The starting design was a 76-residue minibinder, modelled against a carboxymuconolactone decarboxylase-like domain-containing protein from Bacilli. No binding measurements were used here, and every structure and outcome is a prediction.

Target sequence: MSARFNLMKENAEVYATLGKLDTLGRESSIPKDLQELIKIYASSLNHCAFCIDMHTKEALENGETVQRVMGVNAWREAPFYTDKERVVLELVEEVTFIHQHGVSDAVYSELEKHYGEKEIGELYLLITTINAYNRLGVMSRLQPKVDK

Starting binder sequence: MKVTEIPKVKDVKGEKWNVDALVDDESNLIAMRVMDEEGGALFPKPLFDENLKVKSEEHLREIVRELVKKEVPKYQ

Modelled complex:
């Protein structure tokens, strides 16, 4: 599979700006384990193989379980996510597929029960930033290293 | 902003990686991307929170060597 454009080399300022958004998300008040679930789920929804691989490895290194990583794509059927995590995973789905129904009043009302406006802005940042990286990875055909 | 390509950077196990390092106009190392010799990416890493001022190309190579030693095991 042929490599495509290289944003880092050809558009370094754009690449750096995206990296700054990523840094701000990592520094947010959102718990690290939830940050990784957001990134894995969004990457799965967008079919970004590199992003799934990288964020799965990061999550496991930081103590996440295979059960929670693998189950995130079926989170509605699984008993291993908290109510706070479940509302965020539904938000990830609606924001990622923003064109379908926007973000519903039901999801937003439930989100407000668990998070204040600053945290909601941080969730917006995490979700939109991973979606931007997913689009970069898929559009540029970024290939993950094949493990031995 | 400037990307420097640094080939054959050794990790703690002696395995070699190719690194693209992004240095801003204020000489801060603000990102790197680590790849195998076949071009397969292991990870990108934003470094904005590290405050890594680069004094020379040799210093950049030294910083990158230490980062590869530190970070690559997290993805193995």
């Amino acid at each position: 599979m042929s490599a495509r454009f290289n944003l880092m080399k050809e558009n370094a300022e754009v690449y750096a700006t995206l990296g700054k958004l990523d840094t701000l998300g990592r520094e947010s008040s959102i718990p690290k384990d939830l940050q990784e679930l957001i990134k894995i789920y969004a990457s799965s929804l967008n079919h970004c193989a590199f992003c799934i691989d990288m964020h799965t490895k990061e999550a496991l290194e930081n103590g996440e379980t295979v059960q929670r990583v693998m189950g995130v794509n079926a989170w509605r059927e699984a008993p291993f996510y908290t109510d706070k995590e479940r509302v965020v995973l539904e938000l990830v789905e609606e924001v990622t597929f923003i064109h379908q129904h926007g973000v519903s009043d039901a999801v937003y009302s439930e989100l407000e029960k668990h998070y204040g406006e600053k945290e909601i802005g941080e969730l917006y940042l995490l979700i939109t930033t991973i979606n931007a990286y997913n689009r970069l990875g898929v559009m540029s055909r970024l290939q993950p290293k094949v493990d031995k | 902003m400037k990307v420097t390509e640094i080939p054959k950077v050794k990790d703690v196990k002696g395995e070699k990686w190719n690194v693209d390092a992004l240095v801003d106009d204020e000489s801060n190392l603000i990102a790197m991307r680590v790849m195998d010799e076949e071009g397969g990416a292991l990870f990108p890493k934003p470094l904005f929170d590290e405050n890594l001022k680069v004094k020379s190309e040799e210093h950049l190579r030294e910083i990158v060597r230490e980062l590869v030693k530190k970070e690559v095991p997290k993805y193995q």

The binder's first strand lay against the target's helical M8 and K9. Its fifth strand ran past target F50 and M54, with binder A41 forming backbone hydrogen bonds to Q143 and K145 in a target loop. Binder F48 covered the target helix from A16 to T23, and the binder's own helix brought Y75 up to target M54 and E58. Each design below was made from the parent, meaning the best design at that point, and compared with it.

## Design 1: V3I + A21H

Binder V3, in strand 1, rested against target M8 and K9, while A21, in strand 3, grazed M8. The design underperformed the parent in silico by a wide margin, and no reliable binding pose emerged. Both swaps added bulk near target M8, so crowding was a possible cause, though neither was tested alone.

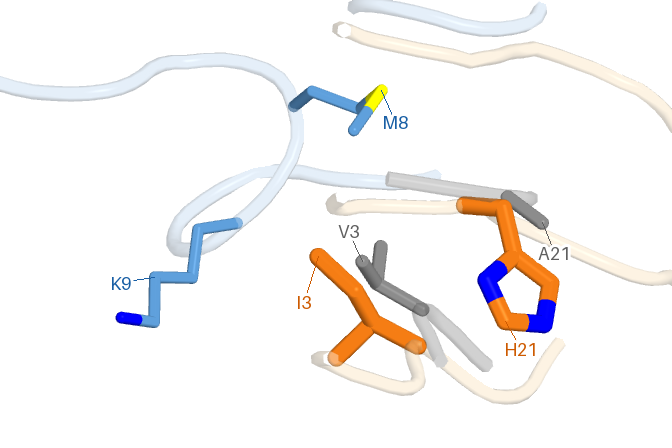
V3I + A21H near target M8 and K9, with old side chains in gray, new ones in orange and target residues in blue. Each close-up shows one of several predicted models, with close polar atoms joined by dashes; the discussion ignores those that don't recur across predictions.

## Design 2: L42V

Binder L42, in strand 5, made only light contact with target F50, M54 and K145. With valine there, the design underperformed in silico. V42 settled against K145 but no longer reached F50 or M54, suggesting that leucine's extra length was useful.

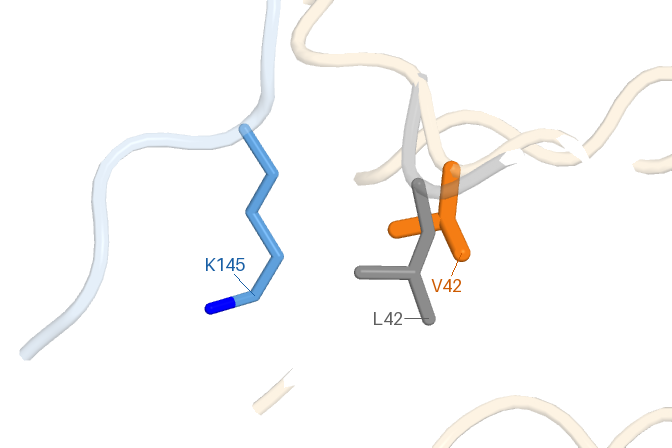
L42V beside target K145.

## Design 3: R33Q

In strand 4, binder R33 brushed target N6, M8 and L142. The swap outperformed the parent in silico and was carried forward. Q33 lightly touched target M8 and Y15, and binder D49 gained contact with target T23. A shorter, neutral side chain probably suited this partly nonpolar patch better than a charged one.

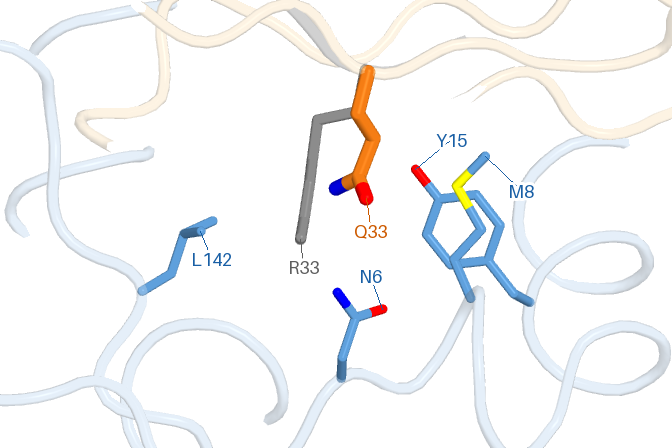
R33Q among target N6, M8, Y15 and L142.

## Design 4: V3A + F43W

Binder V3 lay against target M8 and K9, and F43, in strand 5, against target M54. Together the swaps underperformed in silico. A3 kept only M8, and W43 found no stable contact. Despite small gains elsewhere, binder Y75 lost target M54 and its hydrogen bond to E58. Tryptophan may have disturbed the packing around M54, but the shortened residue 3 could also have contributed.

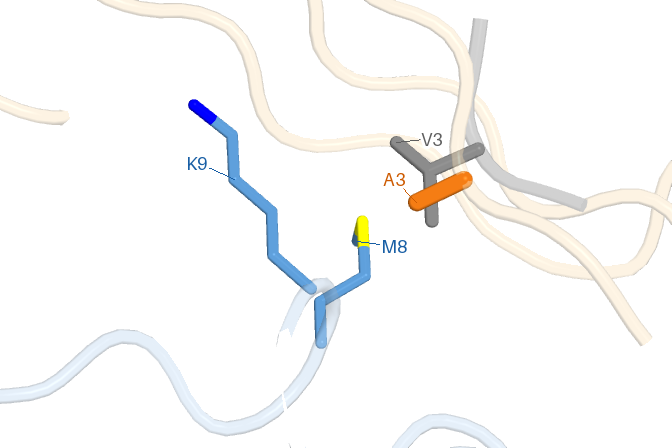
V3A beside target M8 and K9.

## Design 5: M35F + P46A

Binder M35, in strand 4, had no consistent target contact, and P46, in strand 5, sat against target G19 and D22. This design outperformed the parent in silico and replaced it. F35 just reached target N6, while A46 stayed on G19 and formed a backbone hydrogen bond to target R26. Binder Q33 also gained a hydrogen bond to target N6. Removing the proline ring may have let the backbone adjust toward R26, although the credit could not be divided between the swaps.

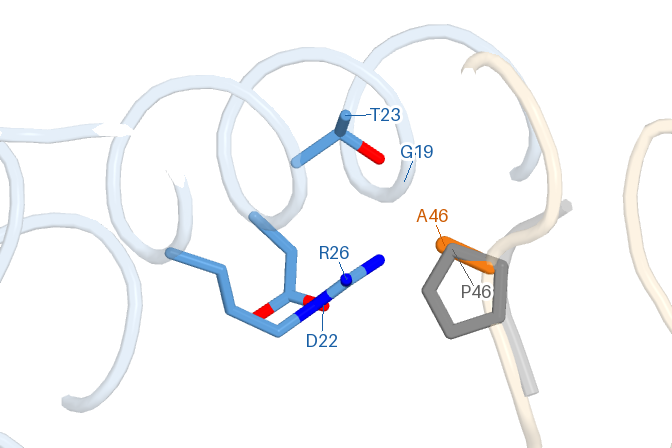
P46A with target G19, D22, T23 and R26.

## Design 6: L22I

Binder L22, in strand 3, leaned on target M8. Isoleucine underperformed it in silico. I22 touched target A12 as well as M8, but binder V3 lost M8 and Q33 lost its hydrogen bond to target N6. The differently branched side chain seemed to gain contact at its neighbours' expense.

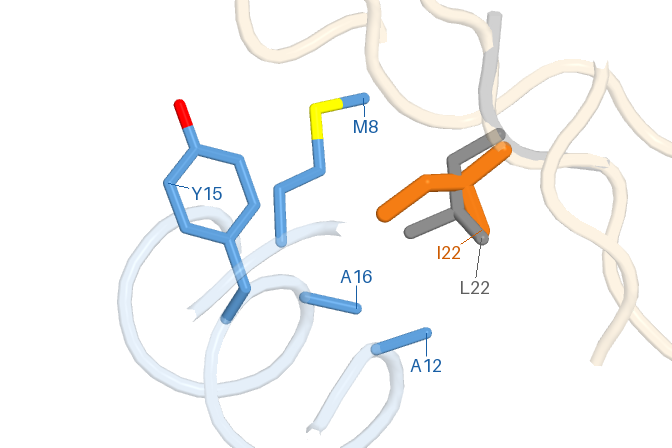
L22I near target M8, A12, Y15 and A16.

## Design 7: L42V

This swap was tried again on the newer parent, where binder L42 still skimmed target F50, M54 and K145. Once more it underperformed in silico. V42 contacted only K145, binder F43 shifted from target M54 to F50 and L142, and binder P44 lost F50. Leucine may have helped hold strand 5 in position.

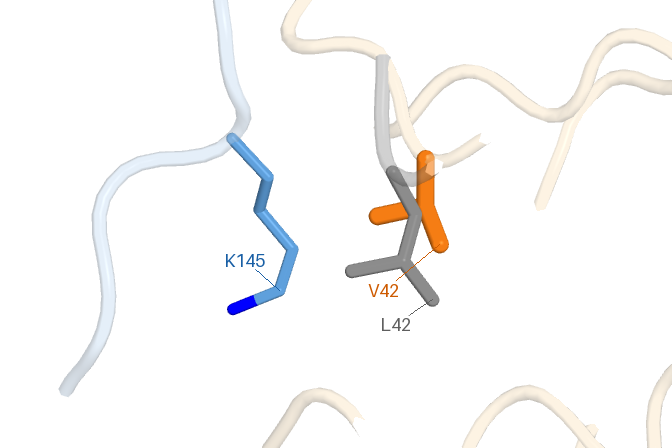
L42V next to target K145.

## Design 8: L22F + K74H

Binder L22 contacted target M8, and K74, in the binder's helix, lay along target E61. The pair severely underperformed in silico, leaving no pose that could be trusted. A ring might have crowded the M8 site, and histidine would have lacked lysine's reach and dependable positive charge near E61. Either could have been responsible.

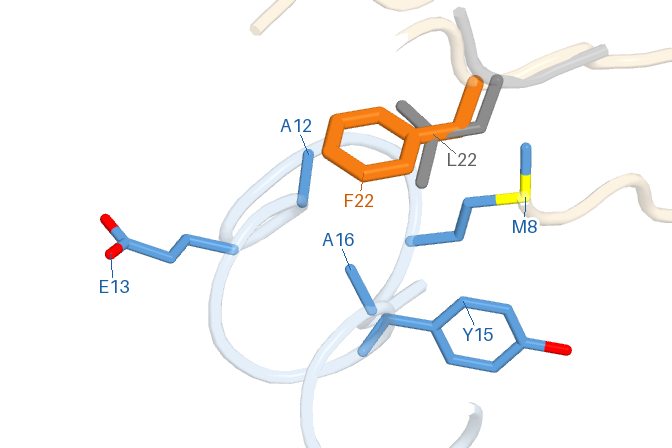
L22F with target M8, A12, E13, Y15 and A16.

## Design 9: A31V + Y75Q

Binder A31, in strand 4, grazed target M8 and Y15. Y75 lay across target M54, K57 and E58 and hydrogen-bonded to E58. In silico, the design underperformed heavily, and its placement on the target was uncertain. Glutamine gave up a broad nonpolar face, while valine added bulk near M8, and either change could have mattered.

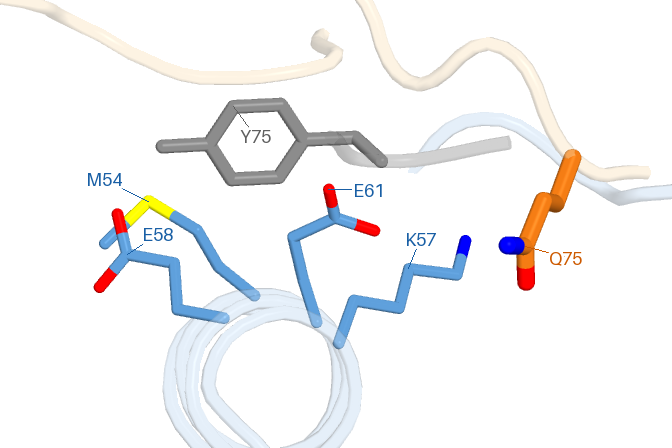
Y75Q laid onto the parent's pose, with target M54, K57, E58 and E61.

## Design 10: F43L + Y75T

Binder F43 and Y75 both rested on target M54, with Y75 also reaching K57 and E58. This combination greatly underperformed the parent in silico. L43 contacted target F50 and M54, but T75 only brushed K57 and E61, and binder P44 lost F50 and M54. Removing both rings probably left this surface poorly covered.

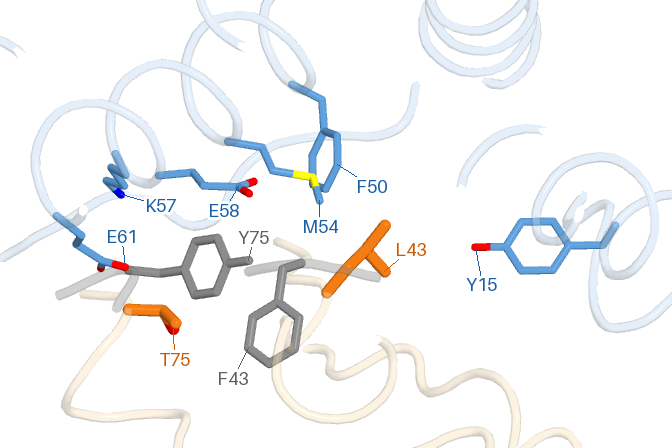
F43L + Y75T around target F50, M54, K57, E58 and E61.

## Design 11: A41F + Y75M

Binder A41 sat against target F50 and L142, its backbone bonded to Q143 and K145, while Y75 spanned target M54, K57 and E58. The result underperformed in silico. F41 kept alanine's contacts without adding partners. M75 retained M54 and E58 but lost K57 and the hydrogen bond. Extra bulk at 41 or the missing ring at 75 might have explained the decline.

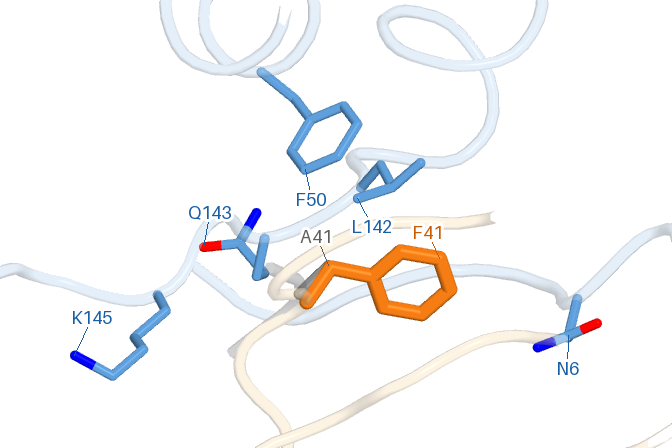
A41F with target N6, F50, L142, Q143 and K145.

## Design 12: P44A + E50R

Binder P44, in strand 5, pressed against target F50 and M54, whereas E50, in a binder loop, had no lasting target contact. The pair outperformed the parent in silico, and both swaps were kept. A44 only grazed target Y15, F50 and M54, and R50 stayed clear of the target. Elsewhere, binder K45 gained a salt bridge to target E58, and Q33 a hydrogen bond to target Y15. A more adaptable strand, or less negative charge near the target's acidic residues, could have helped indirectly.

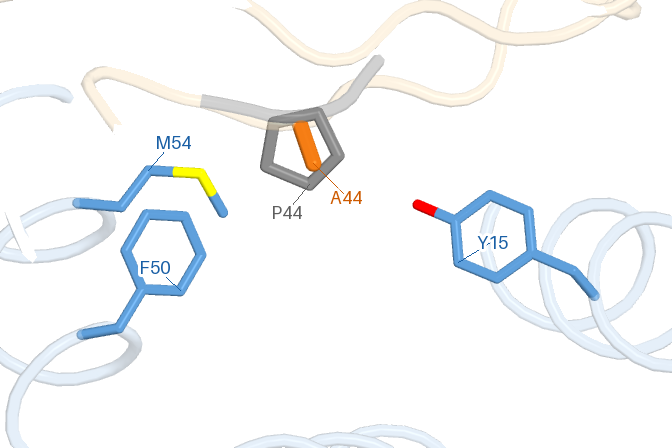
P44A near target Y15, F50 and M54.

## Design 13: L22H + A46H

Binder L22 lay on target M8, and A46 on target G19, with its backbone bonded to R26. The two histidines underperformed in silico by a large margin. H22 added target A12, and H46 contacted target Y15 and hydrogen-bonded to its backbone. However, binder M1 lost target A16, E5 lost contact with target K9, and Q33 lost its bond to Y15. The bulky polar rings may have shifted the binder along this helix.

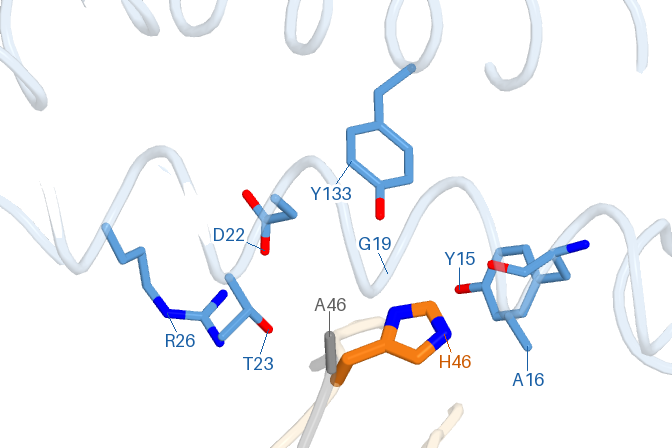
A46H with target Y15, A16, G19, D22, T23 and R26.

## Design 14: N51G

Binder N51 sat in a loop without any regular target contact. The design roughly matched the parent in silico and was not adopted. G51 made no steady contact either, consistent with a position outside the interface.

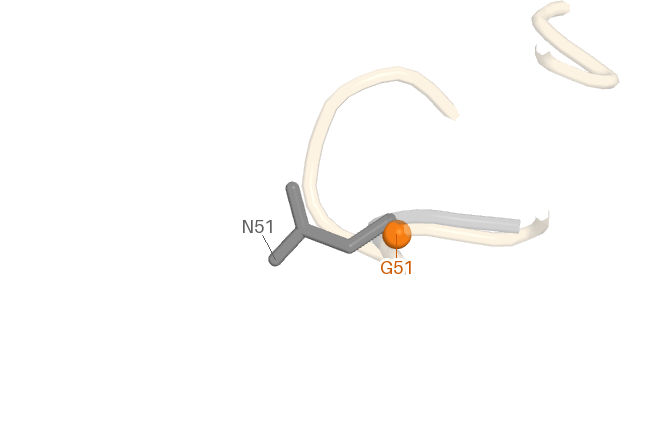
N51G, with no target residue close enough to be drawn.

## Design 15: E5Q + Y75F

Binder E5, in strand 1, formed a salt bridge with target K9, and Y75 covered target M54, K57 and E58, hydrogen-bonding to E58. In silico performance hardly changed, so the parent stayed. Q5 merely brushed K9, and F75 kept M54 and E58 without the hydrogen bond. Both polar interactions therefore looked dispensable here. Set beside the glutamine, threonine and methionine designs, this suggested that the ring mattered more than the hydroxyl, although each included another swap.

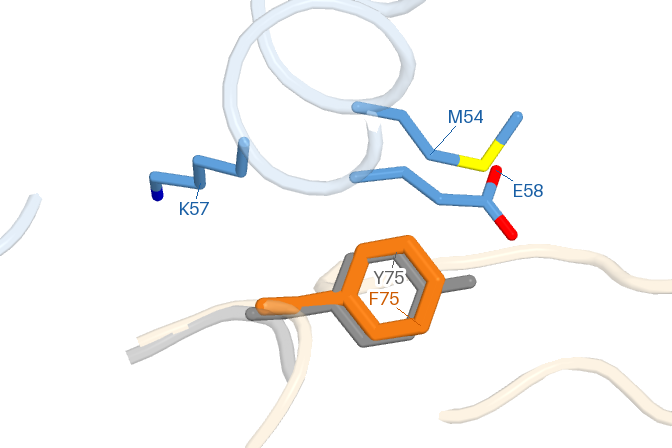
Y75F against target M54, K57 and E58.

## Design 16: W17F + G40L

Binder W17, in strand 3, lay against target K145, and G40, in strand 5, skirted target Q143, P144 and K145. The design underperformed drastically in silico and gave no dependable pose. Leucine may have obstructed the close backbone approach to this target loop, or the smaller ring may have supported K145 less well.

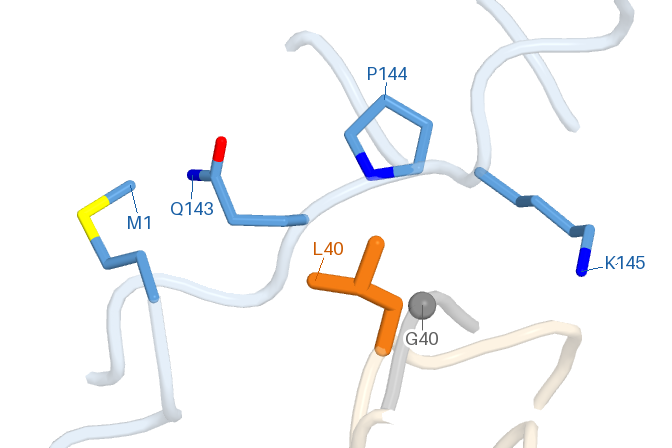
G40L near target M1, Q143, P144 and K145.

## Design 17: A46T

Binder A46 touched target G19 and made a backbone hydrogen bond to R26. Threonine performed about as well in silico, and alanine was retained. T46 preserved those contacts and added hydrogen bonds to target D22 and R26, but binder K45 lost its salt bridge to target E58. The gains and the loss may have cancelled.

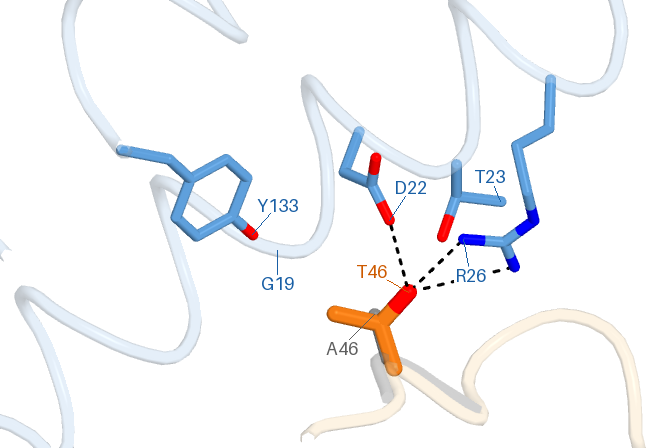
A46T with target G19, D22, T23, R26 and Y133.

## Design 18: D20F + A44V

Binder D20, in strand 3, formed a salt bridge with target K9, and A44 lightly touched target Y15, F50 and M54. The design came out level with the parent in silico and did not replace it. F20 lay along K9 and V44 fitted against F50 and M54, but the salt bridges from binder positions 5 and 20 both disappeared. Nonpolar contact may have made up for the lost charge pairs.

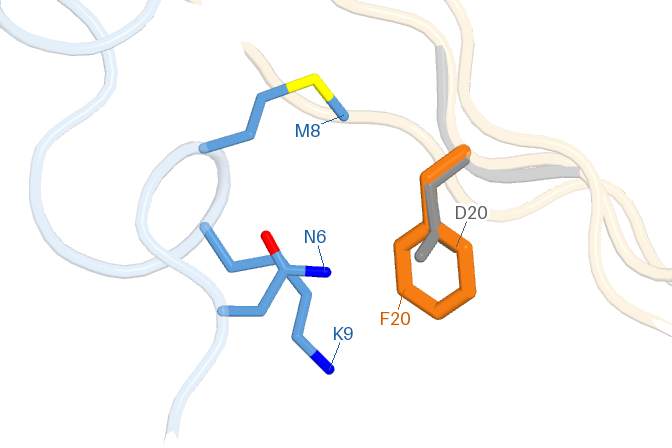
D20F near target N6, M8 and K9.

## Design 19: A41I + F48W

Binder A41 contacted target F50 and L142 and bonded to the backbone of Q143 and K145. F48, in a binder loop, covered target A16, G19, K20 and T23. Enlarging both gave a design that underperformed in silico. All these contacts persisted, and W48 added a hydrogen bond to the backbone of A16, so the contacts did not explain the result.

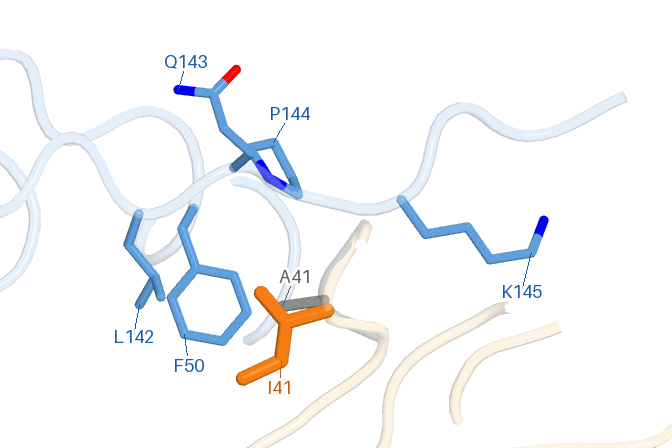
A41I with target F50, L142, Q143, P144 and K145.

## What the predictions favored

Design 12 was the best overall, carrying R33Q + M35F + P44A + P46A + E50R. It far outperformed the starting design in silico, and its interface was predicted with confidence.

Final binder sequence: MKVTEIPKVKDVKGEKWNVDALVDDESNLIAMQVFDEEGGALFAKALFDRNLKVKSEEHLREIVRELVKKEVPKYQ

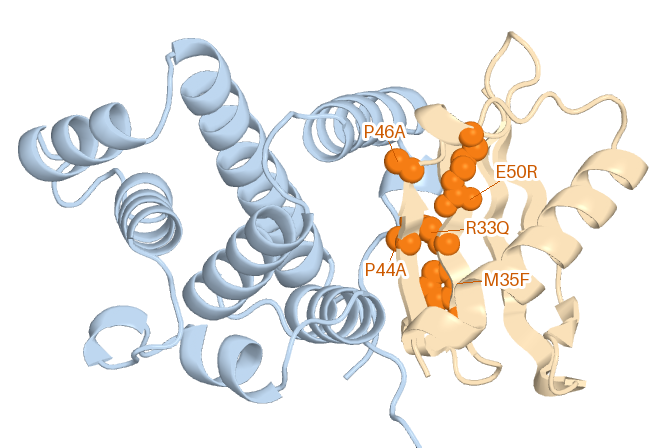
The final complex, with the target in pale blue, the binder in pale orange and side chains that differ from the start as orange spheres.

Along the target helix from M8 to R26, the predictions favored moderate nonpolar side chains at binder V3 and L22, and neutral Q33 for hydrogen bonds to target N6 and Y15. They also favored a small residue at binder 46, either alanine or threonine, with F48 covering the helix beyond it.

At the target loop from L142 to K145, the favored arrangement kept binder G40 and A41 small beside the backbone pairing, with W17 against K145. Around target F50, M54 and E58, it used binder L42, F43, alanine or valine at 44, and tyrosine or phenylalanine at 75, with K45 and K74 facing target glutamates. The salt bridges to target K9 appeared replaceable.

The predictions argued most directly against isoleucine at binder 22 and valine at 42, which were tested alone. Paired swaps also cautioned against added bulk near target M8 or at binder 40 and 41, and against removing the ring at 75. Extra contacts alone did not ensure a better predicted design.